# Reshaping a minibinder for a bacterial ABM domain, swap by swap

The starting design is a 91-residue minibinder that rests its second and third helices against a bacterial ABM domain-containing protein. All structures and binding effects here are computed, and none has been tested experimentally.

Target: MYGLIGKMRAARGKRDAVMDVLRETTGALPGCLSYVIAIDPVDADAIWVTEVWTDQASHKASLQLPEVQAAIAKARPFIAGFEFQVETQPVGGFGLPRAEAG

Starting binder: SKEELRKLRELYEELRDAYENNLSSSIVIRIAFKIFMIAEESPSEAFQEFAKELLDEVFDLLENPDALFEFAKWFLKDFKKAIKEIEKEEQ

This is the structural model for those sequences.
Amino acid sequence: MYGLIGKMRAARGKRDAVMDVLRETTGALPGCLSYVIAIDPVDADAIWVTEVWTDQASHKASLQLPEVQAAIAKARPFIAGFEFQVETQPVGGFGLPRAEAG
Amino acid sequence: SKEELRKLRELYEELRDAYENNLSSSIVIRIAFKIFMIAEESPSEAFQEFAKELLDEVFDLLENPDALFEFAKWFLKDFKKAIKEIEKEEQ
């Protein structure tokens, strides 16, 4: 499994606009196992996105999908930056498909 | 301001060190974010223009992570140019 944990900053007063775009695009994508969007409880401009994919190739392929590209383009004017984005190697967890190794 | 320039020069050295020793998307995205935070409070038109361009380049990197090396080369070059333009404004 391939994981991403990111924190982005919305432009002032635009966090809800970013959240609306993200909610519109959280439909099932090929190889997406989990896609969690959350607001930061302290920073009113911050949004967390936690993703789990079957593999990195599935995530890379999603970035070329027209619906994903359209969502990114729609959100771009409301995003002020990306505080960080880190890769992980998920090994399992509640709500995820069980790996055969177990 | 002089404080603004000092912070930017420190971030440039951080970027150069990362490029030479330990380049990753996580590092360059974080450096870009610190630049954006400084730009939010800056009256400098040259800096604001660079920050807008940098944000677009960060989006492009997020959409094509394999472009990390080309992004970092551009970032080093254009950030140095932006600092020089800001230095001229401070005179």

The binder's Ile29, Phe33, Val58, Phe59 and Leu62 gather around Phe82 on a target strand. Salt bridges flank this cluster: binder Glu40 pairs with target Arg9, Asp56 and Asp60 with target Arg76, and Asp66 with target Lys60. Each round applies swaps to the running best, beginning with this design.

## Round 1: I29V + F59E

I29V + F59E is expected to lower affinity sharply. Ile29 on helix 2 and Phe59 on helix 3 both meet target Phe82, and Phe59 also reaches target Ile72, Arg76 and Ile79. The variant cannot be placed reliably and is dropped. Burying a charge in this greasy patch is a plausible cause, though Val29 may contribute.

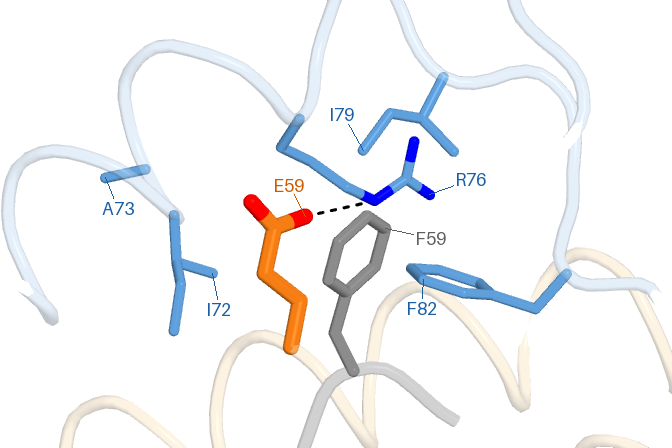
F59E, with the old side chain gray, the new one orange, and target residues including Ile72, Arg76 and Phe82 blue. Only one of the repeated predictions is pictured each time, with dashes for its possible hydrogen bonds; the discussion ignores those that don't recur across predictions.

## Round 2: R30S + F33D

Following R30S + F33D, the design is predicted to bind more strongly. On helix 2, Arg30 only grazes target Glu83, and Ser30 makes no lasting contact. Phe33 lies against the target's Arg9 and Gly81 through Glu83. Asp33 stays against Phe82 and Glu83 while forming a salt bridge to Arg9 and a hydrogen bond to the Phe82 backbone. These polar bonds may help, but the swaps are not tested separately. Both carry forward.

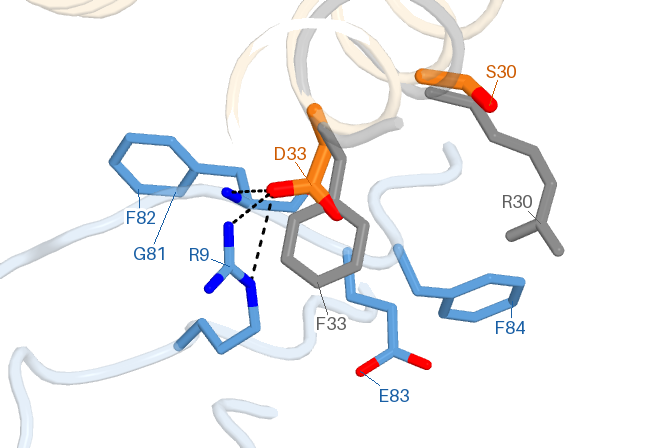
R30S + F33D beside target Arg9, Phe82 and Glu83.

## Round 3: V58L + E63K

Modeled engagement of the target falls steeply with V58L + E63K. On helix 3, Val58 touches target Phe82, while Glu63 meets target Ile72 and makes a backbone hydrogen bond to target Gln64. No dependable pose emerges, so crowding and charge reversal both remain suspects. Neither swap is kept.

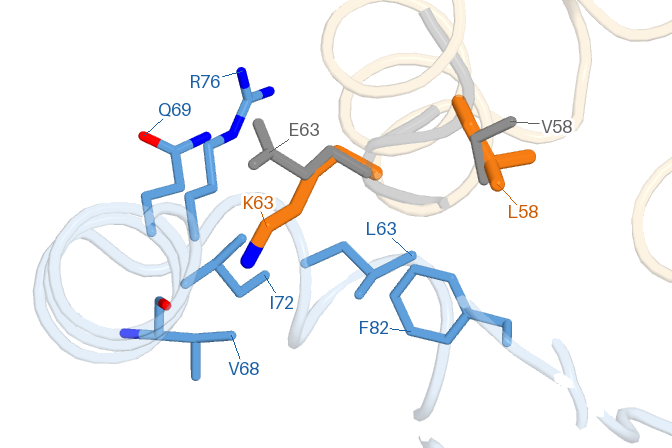
V58L + E63K overlaid on the earlier pose, near target Ile72 and Phe82.

## Round 4: F59I

As far as predicted binding goes, F59I is roughly neutral. The smaller isoleucine keeps target Arg76 and Phe82 but lets go of Ile72 and Ile79. Binder Leu55 picks up Ile79, which may compensate. The running best retains Phe59.

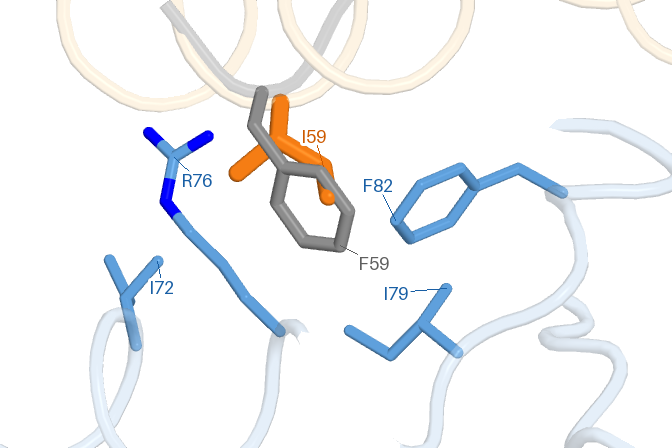
F59I among target Ile72, Arg76, Ile79 and Phe82.

## Round 5: F36L

F36L likely makes a tighter binder than the running best, by prediction. Phe36 on helix 2 rests on target Gly81, whereas leucine only brushes target Arg9, Ala80 and Gly81. These lighter contacts don't explain the gain. Leu36 carries forward.

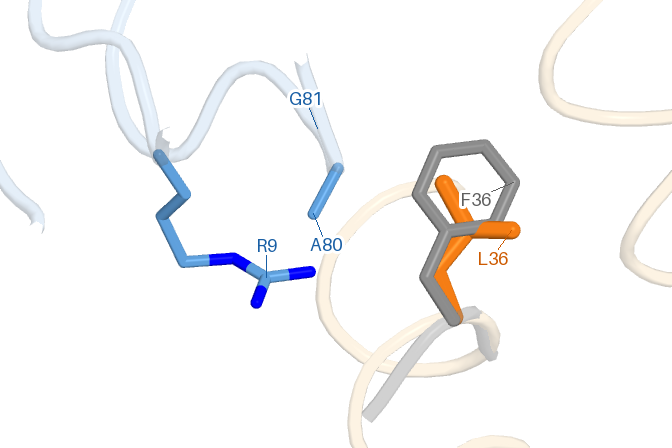
F36L beside target Arg9, Ala80 and Gly81.

## Round 6: F59I + E63M

F59I + E63M is expected to raise affinity. Ile59 again cedes target Ile79 to binder Leu55. Met63 gives up the hydrogen bond to target Gln64 but spreads across the target's helical Leu63, Gln69 and Ile72. Elsewhere, binder Asp33 loses touch with target Gly81, and binder Asp56 loses its backbone hydrogen bond to target Arg76.

Since F59I alone was neutral in round 4, methionine's flexible, nonpolar chain probably supplies the gain, although the swaps could cooperate. Both join the running best.

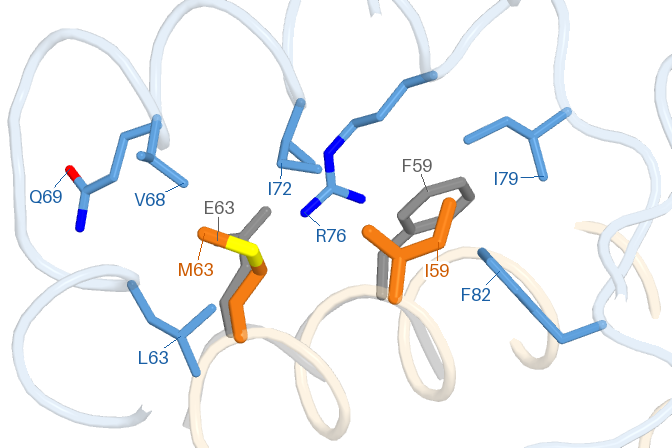
F59I + E63M facing target Leu63, Gln69, Ile72, Arg76 and Phe82.

## Round 7: I29V + D56E

After I29V + D56E, the design is predicted to bind more weakly. Val29 still touches target Phe82, and Glu56 on helix 3 preserves the salt bridge to target Arg76. With the same partners in place, the contacts offer no clear reason. Both swaps are discarded.

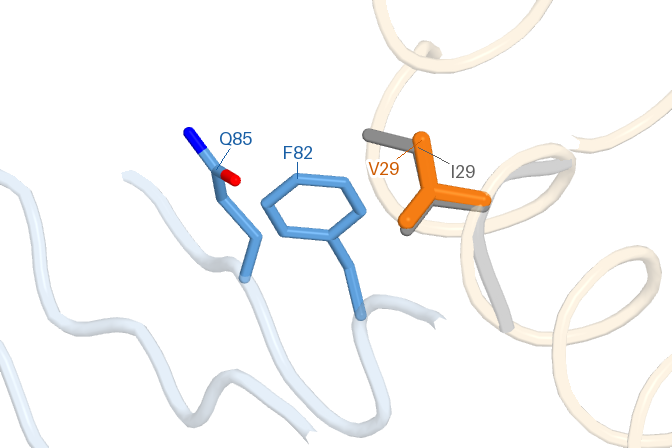
I29V near target Phe82 and Gln85.

## Round 8: D33H + M63Y

Computed engagement wanes greatly in the D33H + M63Y variant. His33 stays against target Phe82 and Glu83 but loses aspartate's salt bridge and hydrogen bond. Tyr63 keeps target Leu63 and Ile72 but misses Gln69. Either loss could matter, and gains elsewhere (binder Ile29 reaching target Phe84, binder Asp56 regaining its backbone bond) apparently fall short. The running best stands.

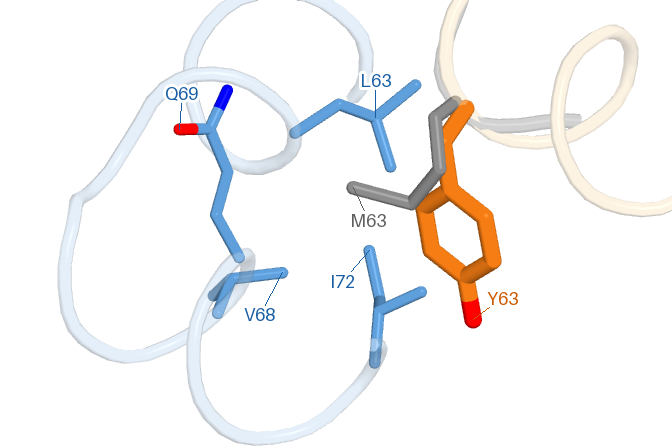
M63Y beside target Leu63, Gln69 and Ile72.

## Round 9: D33I

For predicted binding, D33I is strongly detrimental. Isoleucine lies along the target strand from Phe82 to Gln85, but its side chain can form neither of aspartate's polar bonds. Binder Met37 shifts from target Arg9 to Glu83, and target Phe82 trades binder Ile29 for Leu55. Broader packing seems a poor substitute for holding Arg9, and Asp33 stays.

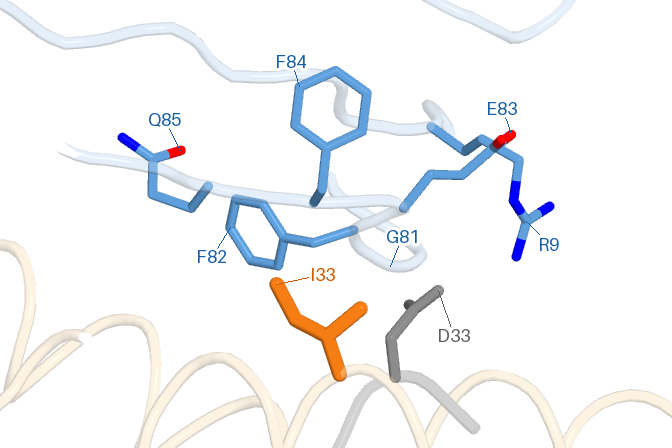
D33I with target Arg9 and Gly81 through Gln85.

## Round 10: D33M + V58R

D33M + V58R is predicted to make a far looser binder, with no trustworthy pose. Methionine removes the charge that pairs with target Arg9, while arginine puts a long, charged chain where valine meets target Phe82. Either could be responsible, and neither is kept.

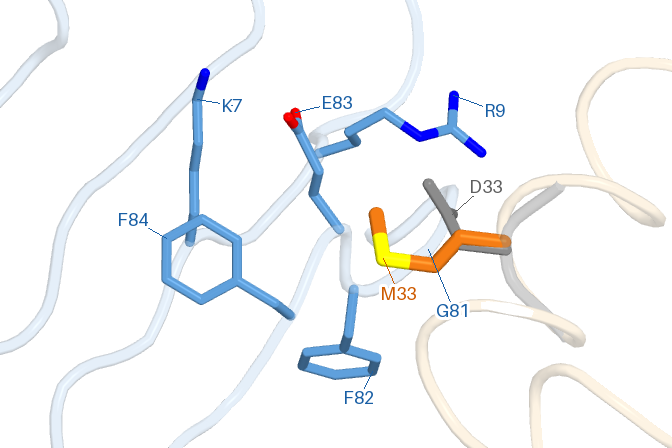
D33M overlaid on the earlier pose, near target Arg9, Phe82 and Glu83.

## Round 11: D33Y

D33Y is expected to leave affinity about intact. Tyrosine loses aspartate's polar bonds but lies against target Arg9 and Gly81 through Glu83, while binder Ile29 gains target Phe84. Aromatic rings pack well against arginine, so contact with Arg9, which histidine and isoleucine lack, may matter more than charge itself. The running best keeps Asp33.

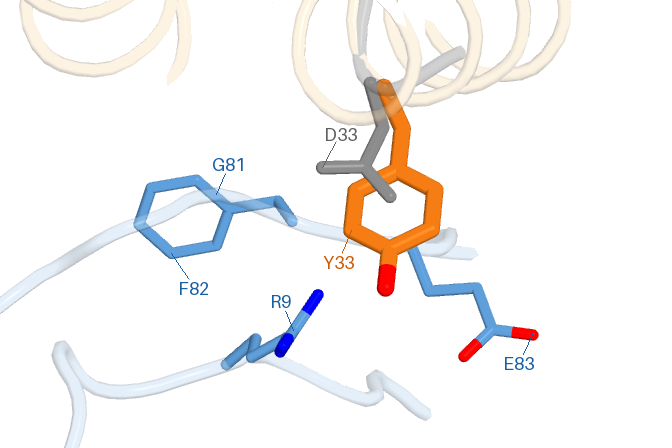
D33Y beside target Arg9, Gly81, Phe82 and Glu83.

## Round 12: I59E + P65V

With I59E + P65V, modeled binding is much weaker and the pose is uncertain. As in round 1, glutamate replaces a nonpolar neighbor of target Phe82. Removing Pro65, which touches target Leu63, may also loosen the binder's loop. The pair is dropped.

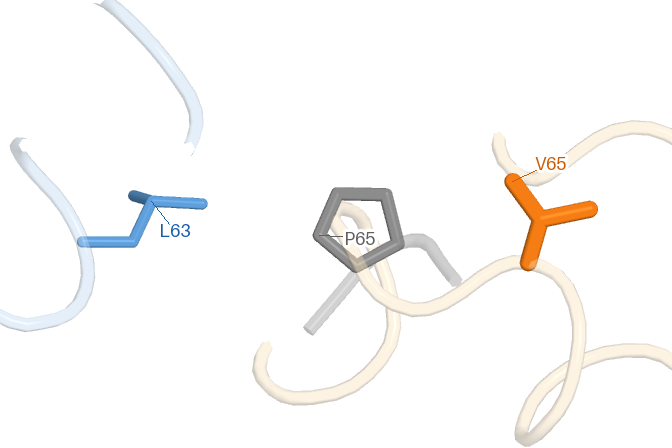
P65V overlaid on the earlier pose, next to target Leu63.

## Round 13: L55H + M63F

Predicted engagement drops sharply for L55H + M63F, which finds no convincing placement. Histidine is more polar than Leu55, which covers target Ile79 and Ala80 from helix 3. Phenylalanine is stiffer than Met63 and may fit poorly around target Ile72. Their effects cannot be separated, and neither advances.

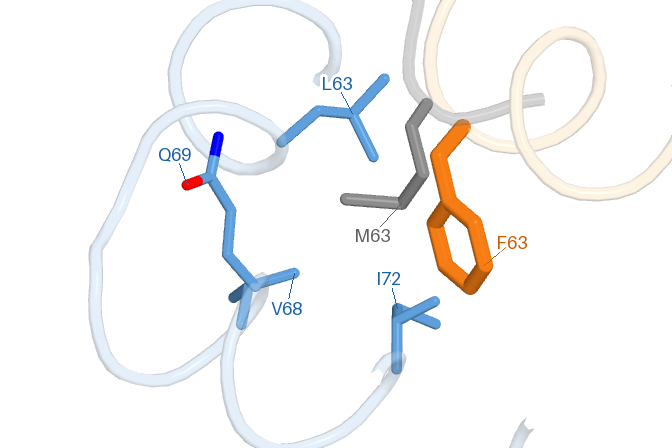
M63F overlaid on the earlier pose, near target Leu63, Gln69 and Ile72.

## Round 14: S30N + P65F

In terms of computed binding, S30N + P65F is highly detrimental. Ser30 only skims target Glu83, while Pro65 sits against target Leu63. A bulky ring might disrupt the binder's loop, but the pose is unresolved and asparagine may contribute. The running best is unchanged.

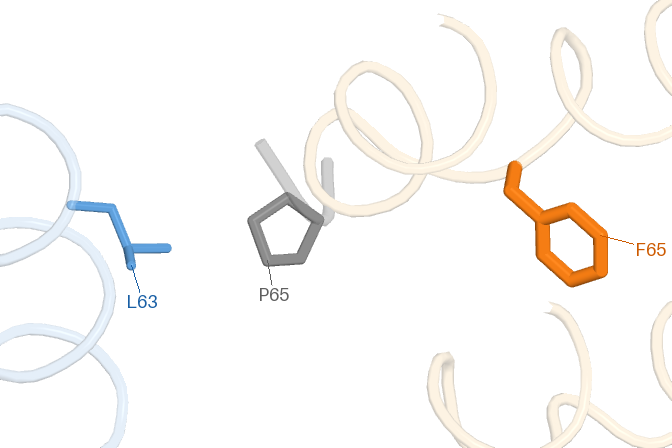
P65F overlaid on the earlier pose, beside target Leu63.

## Round 15: E40K + I59M

E40K + I59M is expected to give a looser binder. Lys40 on helix 2 replaces a salt bridge to target Arg9 with a nearby like charge. Met59 keeps target Arg76 and Phe82 and takes Ile79 from binder Leu55. Binder Ile29 and Asp56 make the same gains as in round 8. Repulsion is a plausible cause, though not isolated, and both swaps are dropped.

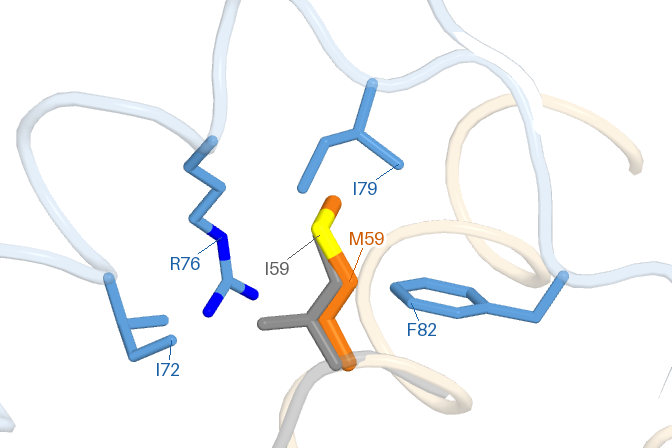
I59M among target Ile72, Arg76, Ile79 and Phe82.

## Round 16: E14Q

E14Q is expected to leave affinity essentially unchanged. Position 14 sits on binder helix 1, where neither side chain makes sustained contact with the target. Glu14 stays.

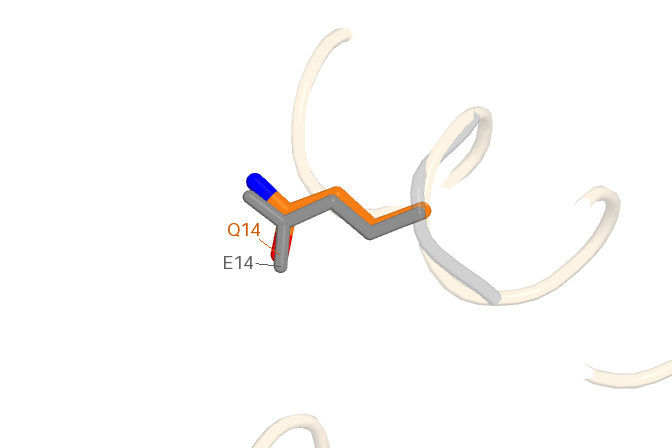
E14Q, with no target residue close enough to draw.

## What this target wants

The best design overall comes from round 6 and carries R30S + F33D + F36L + F59I + E63M. It is predicted to bind far better than the start, with a confidently modeled interface.

Final binder: SKEELRKLRELYEELRDAYENNLSSSIVISIADKILMIAEESPSEAFQEFAKELLDEVIDLLMNPDALFEFAKWFLKDFKKAIKEIEKEEQ

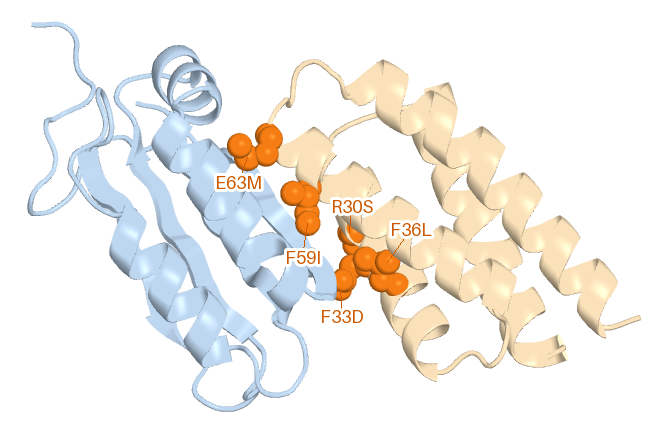
The final complex, with the target pale blue, the binder pale orange and the changed side chains as orange spheres.

The predictions favor a nonpolar core around target Phe82, built from binder Ile29, Val58, Ile59 and Leu62, with Leu55 covering target Ile79 and Ala80. Phenylalanine also serves at 59. Flexible methionine suits binder position 63, beside Pro65 on the target's helical patch, and leucine is preferred to phenylalanine at 36.

Around that core, they favor acidic binder residues facing the target's basic ones: Asp33 and Glu40 for Arg9, Asp56 and Asp60 for Arg76, and Asp66 for Lys60. Tyrosine, which still reaches Arg9, does about as well at 33.

The clearest thing to avoid is isoleucine at 33. Paired swaps also caution, less directly, against charge at 58 or 59, lysine at 40 or 63, histidine at 55, aromatic rings at 63, shortening Ile29 and replacing Pro65.